Teaching a nanobody to hold a PilZ surface

The target is the pilus assembly protein PilZ from Klebsiella, or possibly one domain of it. The binder is a nanobody, a single antibody domain that reaches its target mainly through three loops, CDR1, CDR2 and CDR3. Every verdict on binding here is inferred from predicted structures; nothing was measured.

Target sequence: MVQRRRDPRFRLRHEHEFFCHGRHKNGENYLFEIKDISDGGCALMTRSPNLKFLSHNAILKNAILALAEYGEITVDLVIKNVVMVTLDDNEKSDSYYQISCQFKFRHLDNKKRIEKVLLDLIMEAKRKKRV

Starting nanobody: QVQLVESGGGLAQAGGSLRLSCAASGRTLSRSPRAWFRQPPGKEREFVAAGVGSGAYTYYADSVKGRFTISRDNAKNTVYLQMNSLKPEDTAVYYCAAHAFGLIRNPDDYRYWGQGTQVTVSS

A model of the two together, with the target as the first chain:
């Protein structure tokens, strides 16, 4: 039986306004928009080019996922990839950095909270379709 | 679009207090990061304070920590900066900012800005 990873990802829209923020040990206070979320990870977005602290397998300890009406969830993030994303036919004027992260949970309750948030997002999106 | 309007600036004596307000209109910003920056005469704009997570998490520049307090009234879509124990070096144009996607302390990482309000602190 083959496990597929694409099904649990939920792509967020601007109205969700989910953010990831915290303080890196180097003193930087970061804040990134959450682009998508799954039970195992998330994609973050930023316009900031100052991302040297986000090397492959770097860990953002005690990152805070601010999930709007679902509250805040603290999690460690393992950085897997940072890539520049260029929007359509706008050359570099609307470029963003996408940061792919895996969750590392210190407390299993927070894993369950993320799973519940993901389920609620999926169910609400189904209810808002025209049917 | 979002419009930010600062108010509450003016003249204060050293040791005095002022309260700045930043009202947002247009799209609701109750979840977005809100921040205060200031530009002292002849200097670059510098970070003062920020609130994240509907105001639950706050960040301050070391120079204002313990003296300034950021707060938020989400029902009014308004952010406040309570400035106590004012010093002449707090003299600056104060700007509110919203919608950061990067480093909280970096002004280049904020999308929306107000026009600024002058704060002058005399000796």
């Amino acid at each position: 039986m083959v496990q597929r990873r694409r099904d649990p990802r939920f792509r967020l829209r601007h109205e969700h306004e989910f953010f990831c923020h915290g303080r890196h040990k180097n003193g930087e206070n970061y804040l990134f928009e959450i682009k998508d979320i799954s039970d195992g990870g998330c994609a973050l977005m930023t316009r900031s080019p100052n991302l040297k602290f986000l090397s492959h397998n770097a860990i953002l300890k005690n990152a805070i996922l601010a999930l709007a009406e679902y509250g805040e969830i603290t999690v460690d993030l393992v950085i897997k990839n940072v890539v520049m994303v260029t929007l359509d036919d706008n050359e570099k004027s609307d470029s963003y950095y996408q940061i792919s992260c895996q969750f590392k949970f210190r407390h299993l309750d927070n894993k369950k909270r993320i799973e519940k948030v993901l389920l609620d997002l999926i169910m609400e999106a189904k209810r808002k379709k025209r049917v | 679009q979002v419009q930010l309007v600062e108010s509450g600036g003016g003249l204060a004596q050293a040791g005095g207090s002022l309260r700045l307000s930043c009202a947002a209109s247009g799209r609701t910003l109750s979840r977005s990061p809100r921040a205060w920056f200031r530009q002292p005469p002849g200097k670059e704009r510098e970070f003062v304070a920020a609130g994240v997570g509907s105001g639950a998490y706050t960040y301050y520049a070391d120079s204002v920590k313990g003296r300034f307090t950021i707060s938020r009234d989400n029902a009014k879509n308004t952010v406040y900066l309570q400035m106590n124990s004012l010093k002449p070096e707090d003299t600056a144009v104060y700007y509110c900012a919203a919608h950061a996607f990067g480093l909280i302390r970096n002004p280049d990482d904020y999308r929306y800005w107000g026009q600024g309000t002058q704060v002058t602190v005399s000796s």

Residues are numbered straight along each chain as shown, not by an antibody scheme. In the starting model, CDR3 does much of the work. It lies along a target strand, where the backbones of the binder's Gly102 and Ile104 pair with those of the target's Leu31 and Asn29. Phe101 packs on the target's Phe19 and Glu33, and its backbone bonds to Thr46 and Arg47. Leu103 rests on Glu28, Tyr30 and Phe53, Arg105 hydrogen-bonds to Asn29, and Asp109 does the same with Ser48. From CDR1, Arg31 sits on Glu17 and Pro33 on Leu31. From CDR2, Val52 also meets Leu31, Tyr57 packs on Glu72, and Tyr59 hydrogen-bonds to His21.

Each round tried one or more substitutions on the best design so far, called the template. A design predicted to be better became the new template; otherwise the template stayed.

Round 1. Tyr57Thr and Ile104Thr, set against the template: predicted much worse. The template was kept. Tyr57, in CDR2, had packed on the target's Glu72. Ile104, in CDR3, had packed on Tyr30 and Leu31 while its backbone paired with Asn29. With threonine at both positions, the model could not place either residue reliably. Threonine is smaller and more polar than tyrosine or isoleucine, so lost packing is a likely reason, but the round cannot say which substitution did more harm.

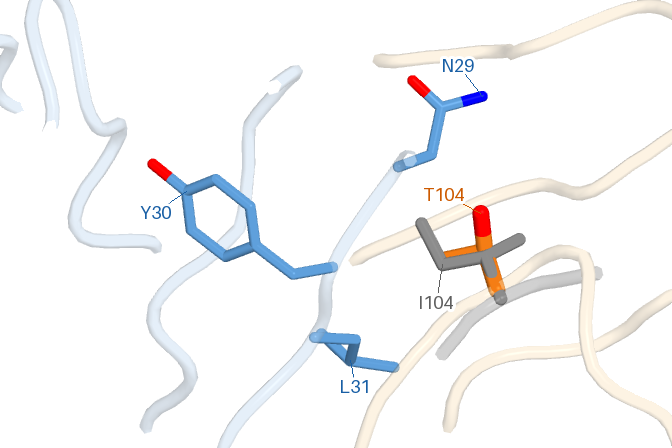
Close-up of Ile104Thr, with the old side chain in gray, the new one in orange, and the target's Asn29, Tyr30 and Leu31 in blue. These views use one predicted model apiece and draw its polar contacts as dashes; the discussion ignores those that don't recur across predictions.

Round 2. I'd call Ser32Tyr plus Phe101Leu a predicted winner for binding the target, and the pair became the new template. In CDR1, Ser32 had no steady contact, and Tyr32 only grazed the target's Phe19. In CDR3, Leu101 kept the packing on Phe19 and Glu33 and the backbone bond to Thr46, but lost the backbone pairing with Arg47. Nearby, the binder's Arg31 now also packed on Phe19. Leucine is smaller than phenylalanine but still greasy, which may be why the packing survived. The credit belongs to the pair.

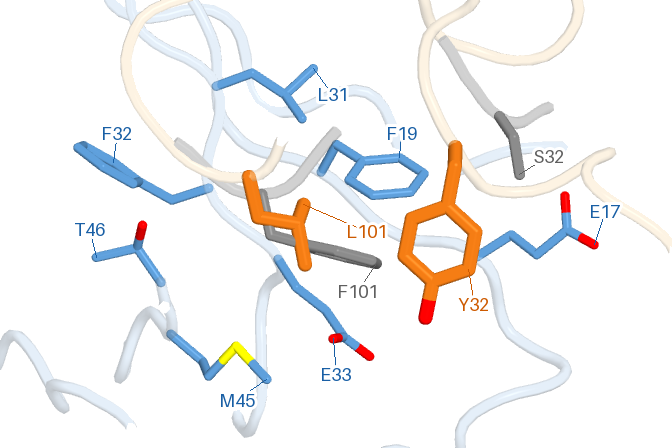
Close-up of Ser32Tyr and Phe101Leu beside target residues including Glu17, Phe19, Glu33 and Thr46.

Round 3. The binder was changed by Ala56Gly and Leu103Val, and what followed for binding was a predicted impairment. The template stayed. Residue 56, in CDR2, had no steady contact before or after. Leu103, in CDR3, had packed on the target's Glu28, Tyr30, Asn50 and Phe53; Val103 made only light contacts in that area and lost Phe53. The binder's Arg31 also let go of Phe19, and its Arg111 came close to the target's Arg47, where like charges repel. Valine's shorter side chain probably filled the site less well, though the two substitutions were not tested apart.

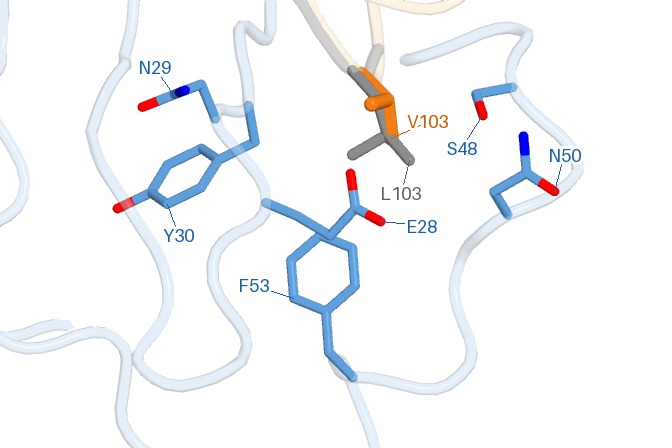
Close-up of Leu103Val near the target's Glu28, Asn29, Tyr30, Ser48, Asn50 and Phe53.

Round 4. Arg31Gly and Asp109His, set against the template: predicted much worse. Neither was carried forward. In CDR1, Arg31 had packed on the target's Glu17 and Phe19, with its backbone hydrogen-bonded to Glu17. In CDR3, Asp109 had hydrogen-bonded to Ser48. After the change, neither residue had a dependable position in the model. Glycine has no side chain to pack and no positive charge to set beside Glu17, which probably hurt, but the share due to histidine is unknown.

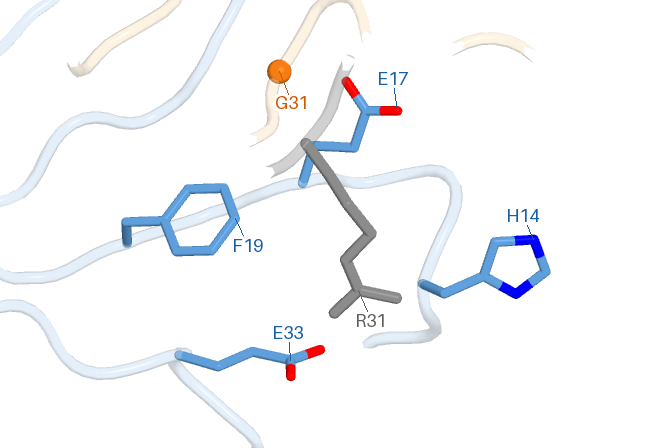
Close-up of Arg31Gly near the target's His14, Glu17, Phe19 and Glu33.

Round 5. I'd call Leu103Ile a predicted loser for binding the target, so the template held. This time the CDR3 position was tested alone. Ile103 kept its packing on the target's Glu28 and Phe53 but lost Tyr30 and Asn50, and the neighboring Arg105 no longer packed on Asn29. Isoleucine is as greasy as leucine and much the same size, so the difference probably lies in its shape, which branches closer to the backbone.

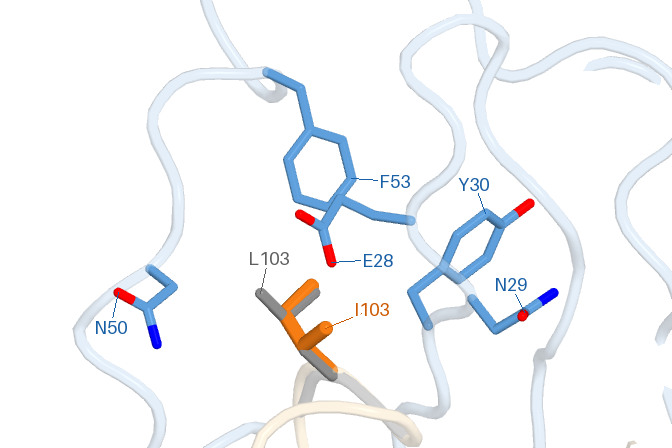
Close-up of Leu103Ile near the target's Glu28, Asn29, Tyr30, Asn50 and Phe53.

Round 6. The binder was changed by Arg105Trp, and what followed for binding was a predicted impairment. The template stayed. Arg105, in CDR3, had packed on and hydrogen-bonded to the target's Asn29; Trp105 hydrogen-bonded to Glu28 instead. Around it, Pro33 gained Phe19, Ala100 gained Leu31, and Leu101 regained its backbone pairing with Arg47, while Arg31 and Leu101 both lost their packing on Phe19. Tryptophan's bulk may have forced this reshuffle.

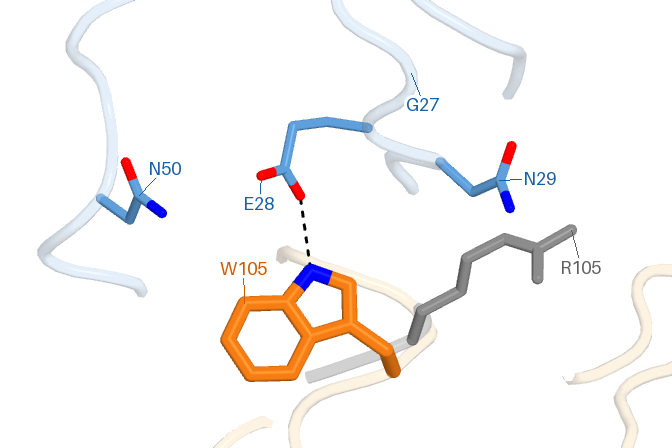
Close-up of Arg105Trp near the target's Gly27, Glu28, Asn29 and Asn50.

Round 7. Tyr57Trp, set against the template: predicted equivalent. The template was left as it was. In this template, Tyr57 of CDR2 packed on the target's His21, Ile64 and Glu72 and hydrogen-bonded to Glu72. Trp57 did all of the same. Both side chains are large and aromatic, and both can form a hydrogen bond, which fits the unchanged result.

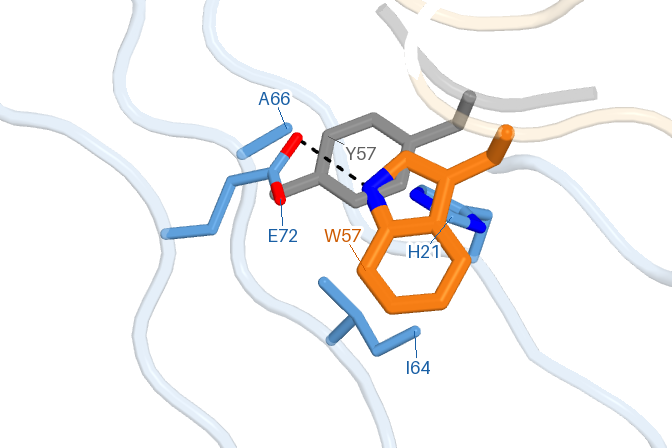
Close-up of Tyr57Trp near the target's His21, Ile64, Ala66 and Glu72.

Round 8. I'd call Leu103Glu a predicted loser for binding the target, and it was not kept. Leu103 had packed on the target's Glu28, Tyr30, Asn50 and Phe53. Glu103 packed on Glu28 and Asn29, and its side chain hydrogen-bonded to the backbone of Asn29, but it lost Tyr30 and Phe53. It also put a negative charge close to Glu28, and that repulsion, along with the lost greasy packing, is a likely cause. Arg31 and Leu101 lost Phe19 as well, and Arg105 lost its hydrogen bond to Asn29.

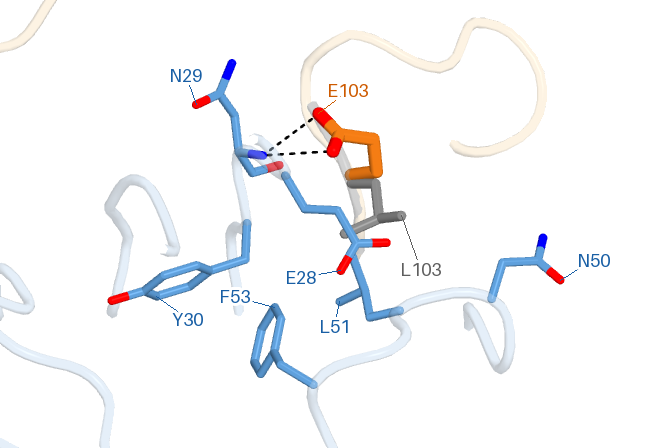
Close-up of Leu103Glu near the target's Glu28, Asn29, Tyr30, Asn50, Leu51 and Phe53.

Round 9. The binder was changed by Tyr32Trp and Asn106Tyr, and what followed for binding was no predicted net effect. The template remained. In CDR1, Tyr32 had only grazed the target's Phe19, whereas Trp32 packed on Phe19 and Glu17 and hydrogen-bonded to Glu17. In CDR3, Tyr106 packed on Asn50, which Asn106 had merely brushed, and Arg105 formed a salt bridge with Glu28. Against that, Arg31 and Leu101 lost Phe19, and Arg105 lost its hydrogen bond to Asn29. The gains and losses may simply have offset each other.

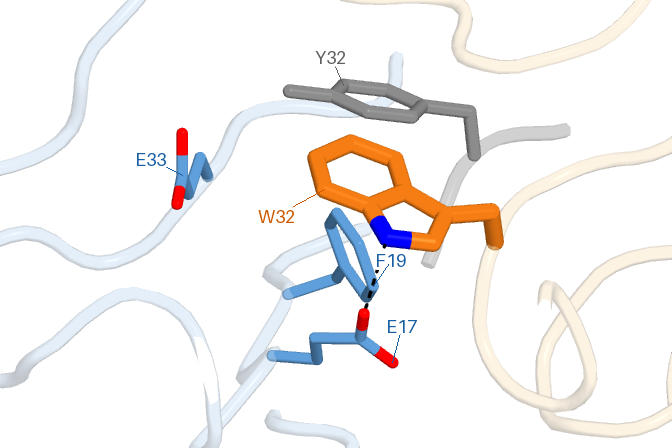
Close-up of Tyr32Trp near the target's Glu17, Phe19 and Glu33.

Round 10. Val52Ile, His99Glu, Arg105Gln and Asn106Ser, set against the template: predicted better. All four were carried forward. Ile52, in CDR2, packed on the target's His21 and Leu31 just as valine had. The other three lie in CDR3. Residue 99 had no steady contact either way, Gln105 kept its packing on Asn29 but lost the hydrogen bond, and Ser106 gave up a faint touch on Asn50. Elsewhere, Tyr59 lost its hydrogen bond to His21, and Leu103 lost Tyr30. These contacts do not explain the gain, and nothing here separates the four.

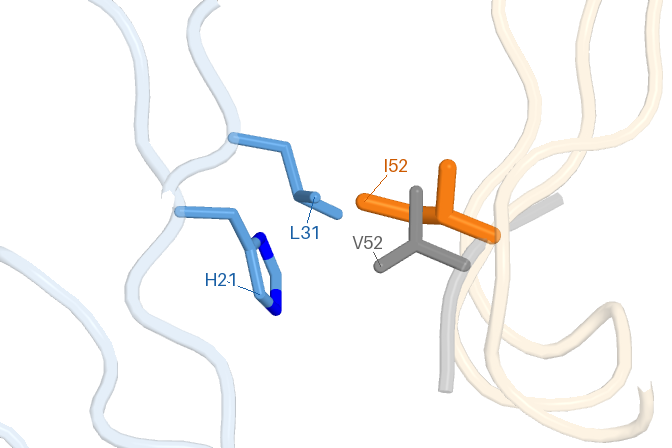
Close-up of Val52Ile near the target's His21 and Leu31.

Round 11. I'd call Gly55Leu a predicted winner for binding the target, and it joined the template. Residue 55 is in CDR2 and had no steady target contact as glycine or as leucine. No other contact changed either, so the reason stays open.

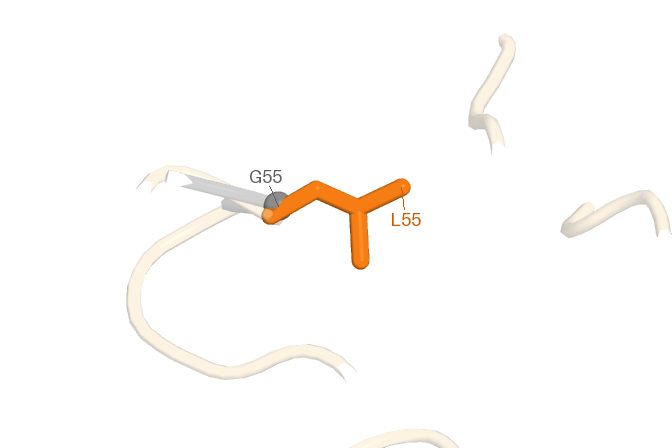
Close-up of Gly55Leu, with no target residue close enough to be drawn.

Round 12. The binder was changed by Pro107Ala, and what followed for binding was a predicted enhancement. The substitution was kept. Residue 107, in CDR3, did not touch the target before or after. The new contacts came from CDR1, where Leu29 packed on the target's His14 and Glu17 and the backbone of Ser30 hydrogen-bonded to Glu17. Those contacts could account for the gain, but how a change at 107 would bring them about is not clear.

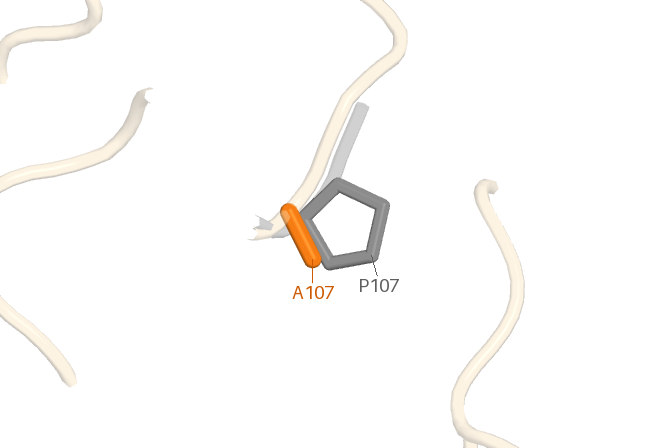
Close-up of Pro107Ala, with no target residue close enough to be drawn.

Round 13. Leu29Ser, Gly53Phe, Tyr57Lys and Leu103Ile, set against the template: predicted equivalent. None was adopted. In CDR1, Ser29 swapped packing on the target's His14 and Glu17 for a hydrogen bond to Glu17. In CDR2, Phe53 found no steady contact, and Lys57 only brushed His21, losing Ile64 and Glu72. In CDR3, Ile103 kept Glu28 and Phe53 but lost Tyr30. Elsewhere, Arg31 gained Phe19, Leu55 gained His21, and Gln105's side chain bonded to the backbone of Asn29, while Ser30 and Arg31 lost backbone bonds to Glu17 and Tyr32 lost its packing there. Gains may have covered losses, but the round cannot show which substitutions helped.

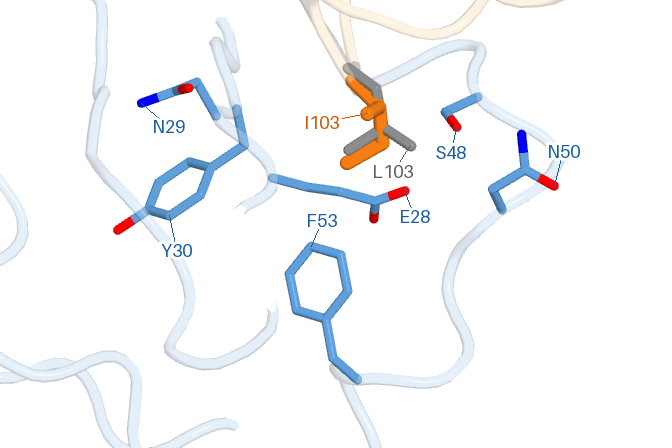
Close-up of Leu103Ile near the target's Glu28, Asn29, Tyr30, Ser48, Asn50 and Phe53.

Round 14. I'd call Tyr57Lys, now on its own, a predicted loser for binding the target. The template stood. Tyr57 had packed on the target's His21, Ile64 and Glu72 and hydrogen-bonded to Glu72; Lys57 kept only His21. In CDR1, Arg27 lost His14 and Tyr32 lost Glu17. Lysine has no aromatic ring to spread over this patch, a likely reason for the drop. Something among the other substitutions of round 13 may therefore have offset it.

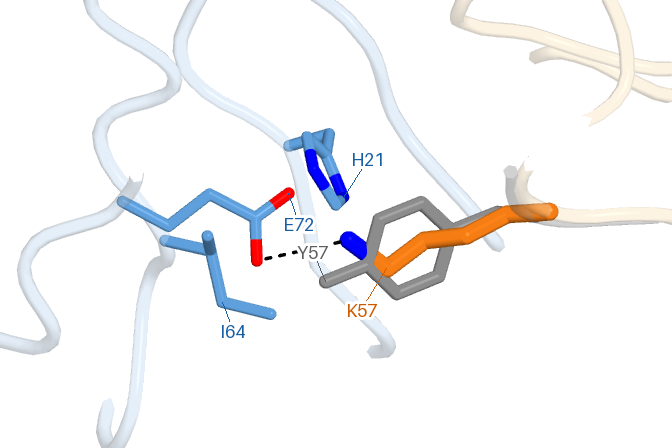
Close-up of Tyr57Lys near the target's His21, Ile64 and Glu72.

Round 15. The binder was changed by Pro33Ala, and what followed for binding was a predicted impairment. Proline stayed in the template. Pro33, in CDR1, had packed on the target's Leu31, which Ala33 barely reached. Arg27 and Leu29 also lost His14, and Leu29 lost Glu17. A new salt bridge between the binder's Arg111 and the target's Asp94 did not make up for this. Alanine is smaller than proline and probably covers Leu31 less well.

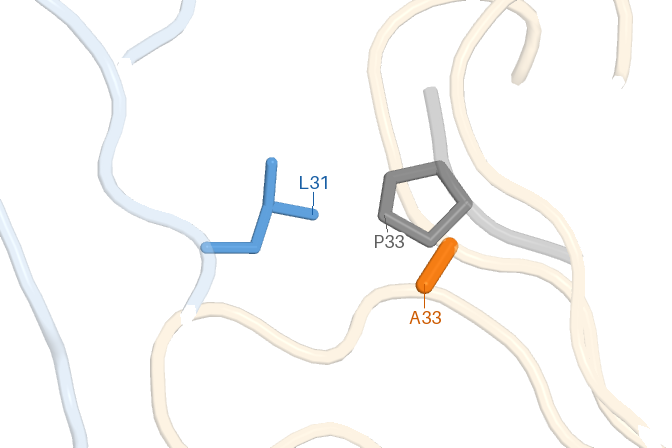
Close-up of Pro33Ala near the target's Leu31.

Round 16. Ala100Gly and Gln105Leu, set against the template: predicted better. Both were kept. They sit in CDR3. Gly100 touched the target's Leu31 as lightly as alanine had, while Leu105 lost the hydrogen bond to Asn29 and only skimmed it. In CDR1, Arg31 gained Phe19 and Tyr32 gained Glu33, but Leu29 lost His14 and Glu17, and Ser30 lost its backbone bond to Glu17. Glu99 also came close to Glu33, an unfavorable pairing of like charges. The firmer hold by Arg31 and Tyr32 may explain the gain, which cannot be divided between the two substitutions.

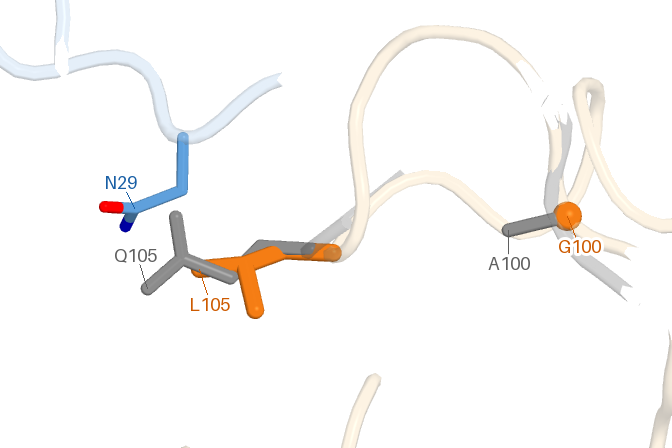
Close-up of Ala100Gly and Gln105Leu near the target's Asn29.

The design from round 16 is the overall best, predicted to be far better than the starting nanobody.

Final nanobody: QVQLVESGGGLAQAGGSLRLSCAASGRTLSRYPRAWFRQPPGKEREFVAAGIGSLAYTYYADSVKGRFTISRDNAKNTVYLQMNSLKPEDTAVYYCAAEGLGLILSADDYRYWGQGTQVTVSS

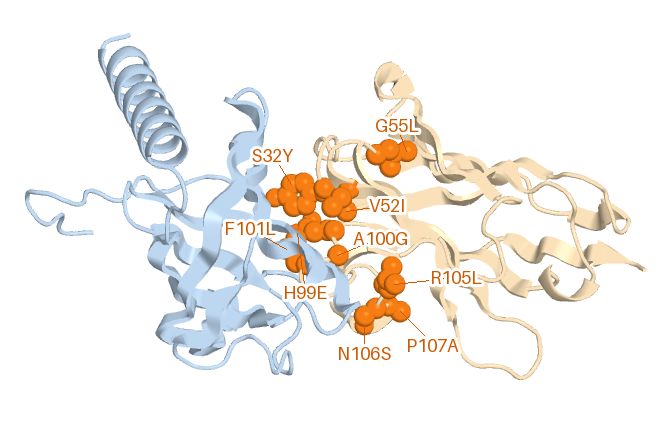
The whole final complex, with the target in pale blue, the binder in pale orange, and the side chains that differ from the start as orange spheres.

What does this target want from a binder? The predictions favor a CDR3 that runs along the strand holding Asn29 and Leu31, with greasy side chains on either side of the backbone pairing. Position 103 is the clearest case: leucine is preferred. Isoleucine and glutamate were each predicted worse alone, valine was worse alongside another change, and isoleucine broke even only in a group of four. Position 104 appears to want a greasy residue and 101 seems to accept leucine, though both were tested only in pairs.

Position 57 wants a large aromatic side chain over His21, Ile64 and Glu72. Tyrosine and tryptophan were predicted equivalent, and lysine alone was worse. Position 33 favors proline against Leu31. Position 32 seems to suit an aromatic residue near Phe19 and Glu17. Arg31, beside Glu17, and Asp109, which bonded to Ser48 in the early models, look worth keeping, but they were only ever changed together.

Position 105 needs neither a charge nor a hydrogen bond to Asn29: glutamine and leucine both appeared in improved designs, while bulky tryptophan was predicted worse. Gly55Leu and Pro107Ala show that positions away from the contact surface can matter too, for reasons the contacts leave unclear.

The predictions advise against shrinking the side chains that cover Leu31 and Phe53, and against placing a negative charge next to Glu28. Glu99 now sits near Glu33 in the final model, so that position may deserve another look.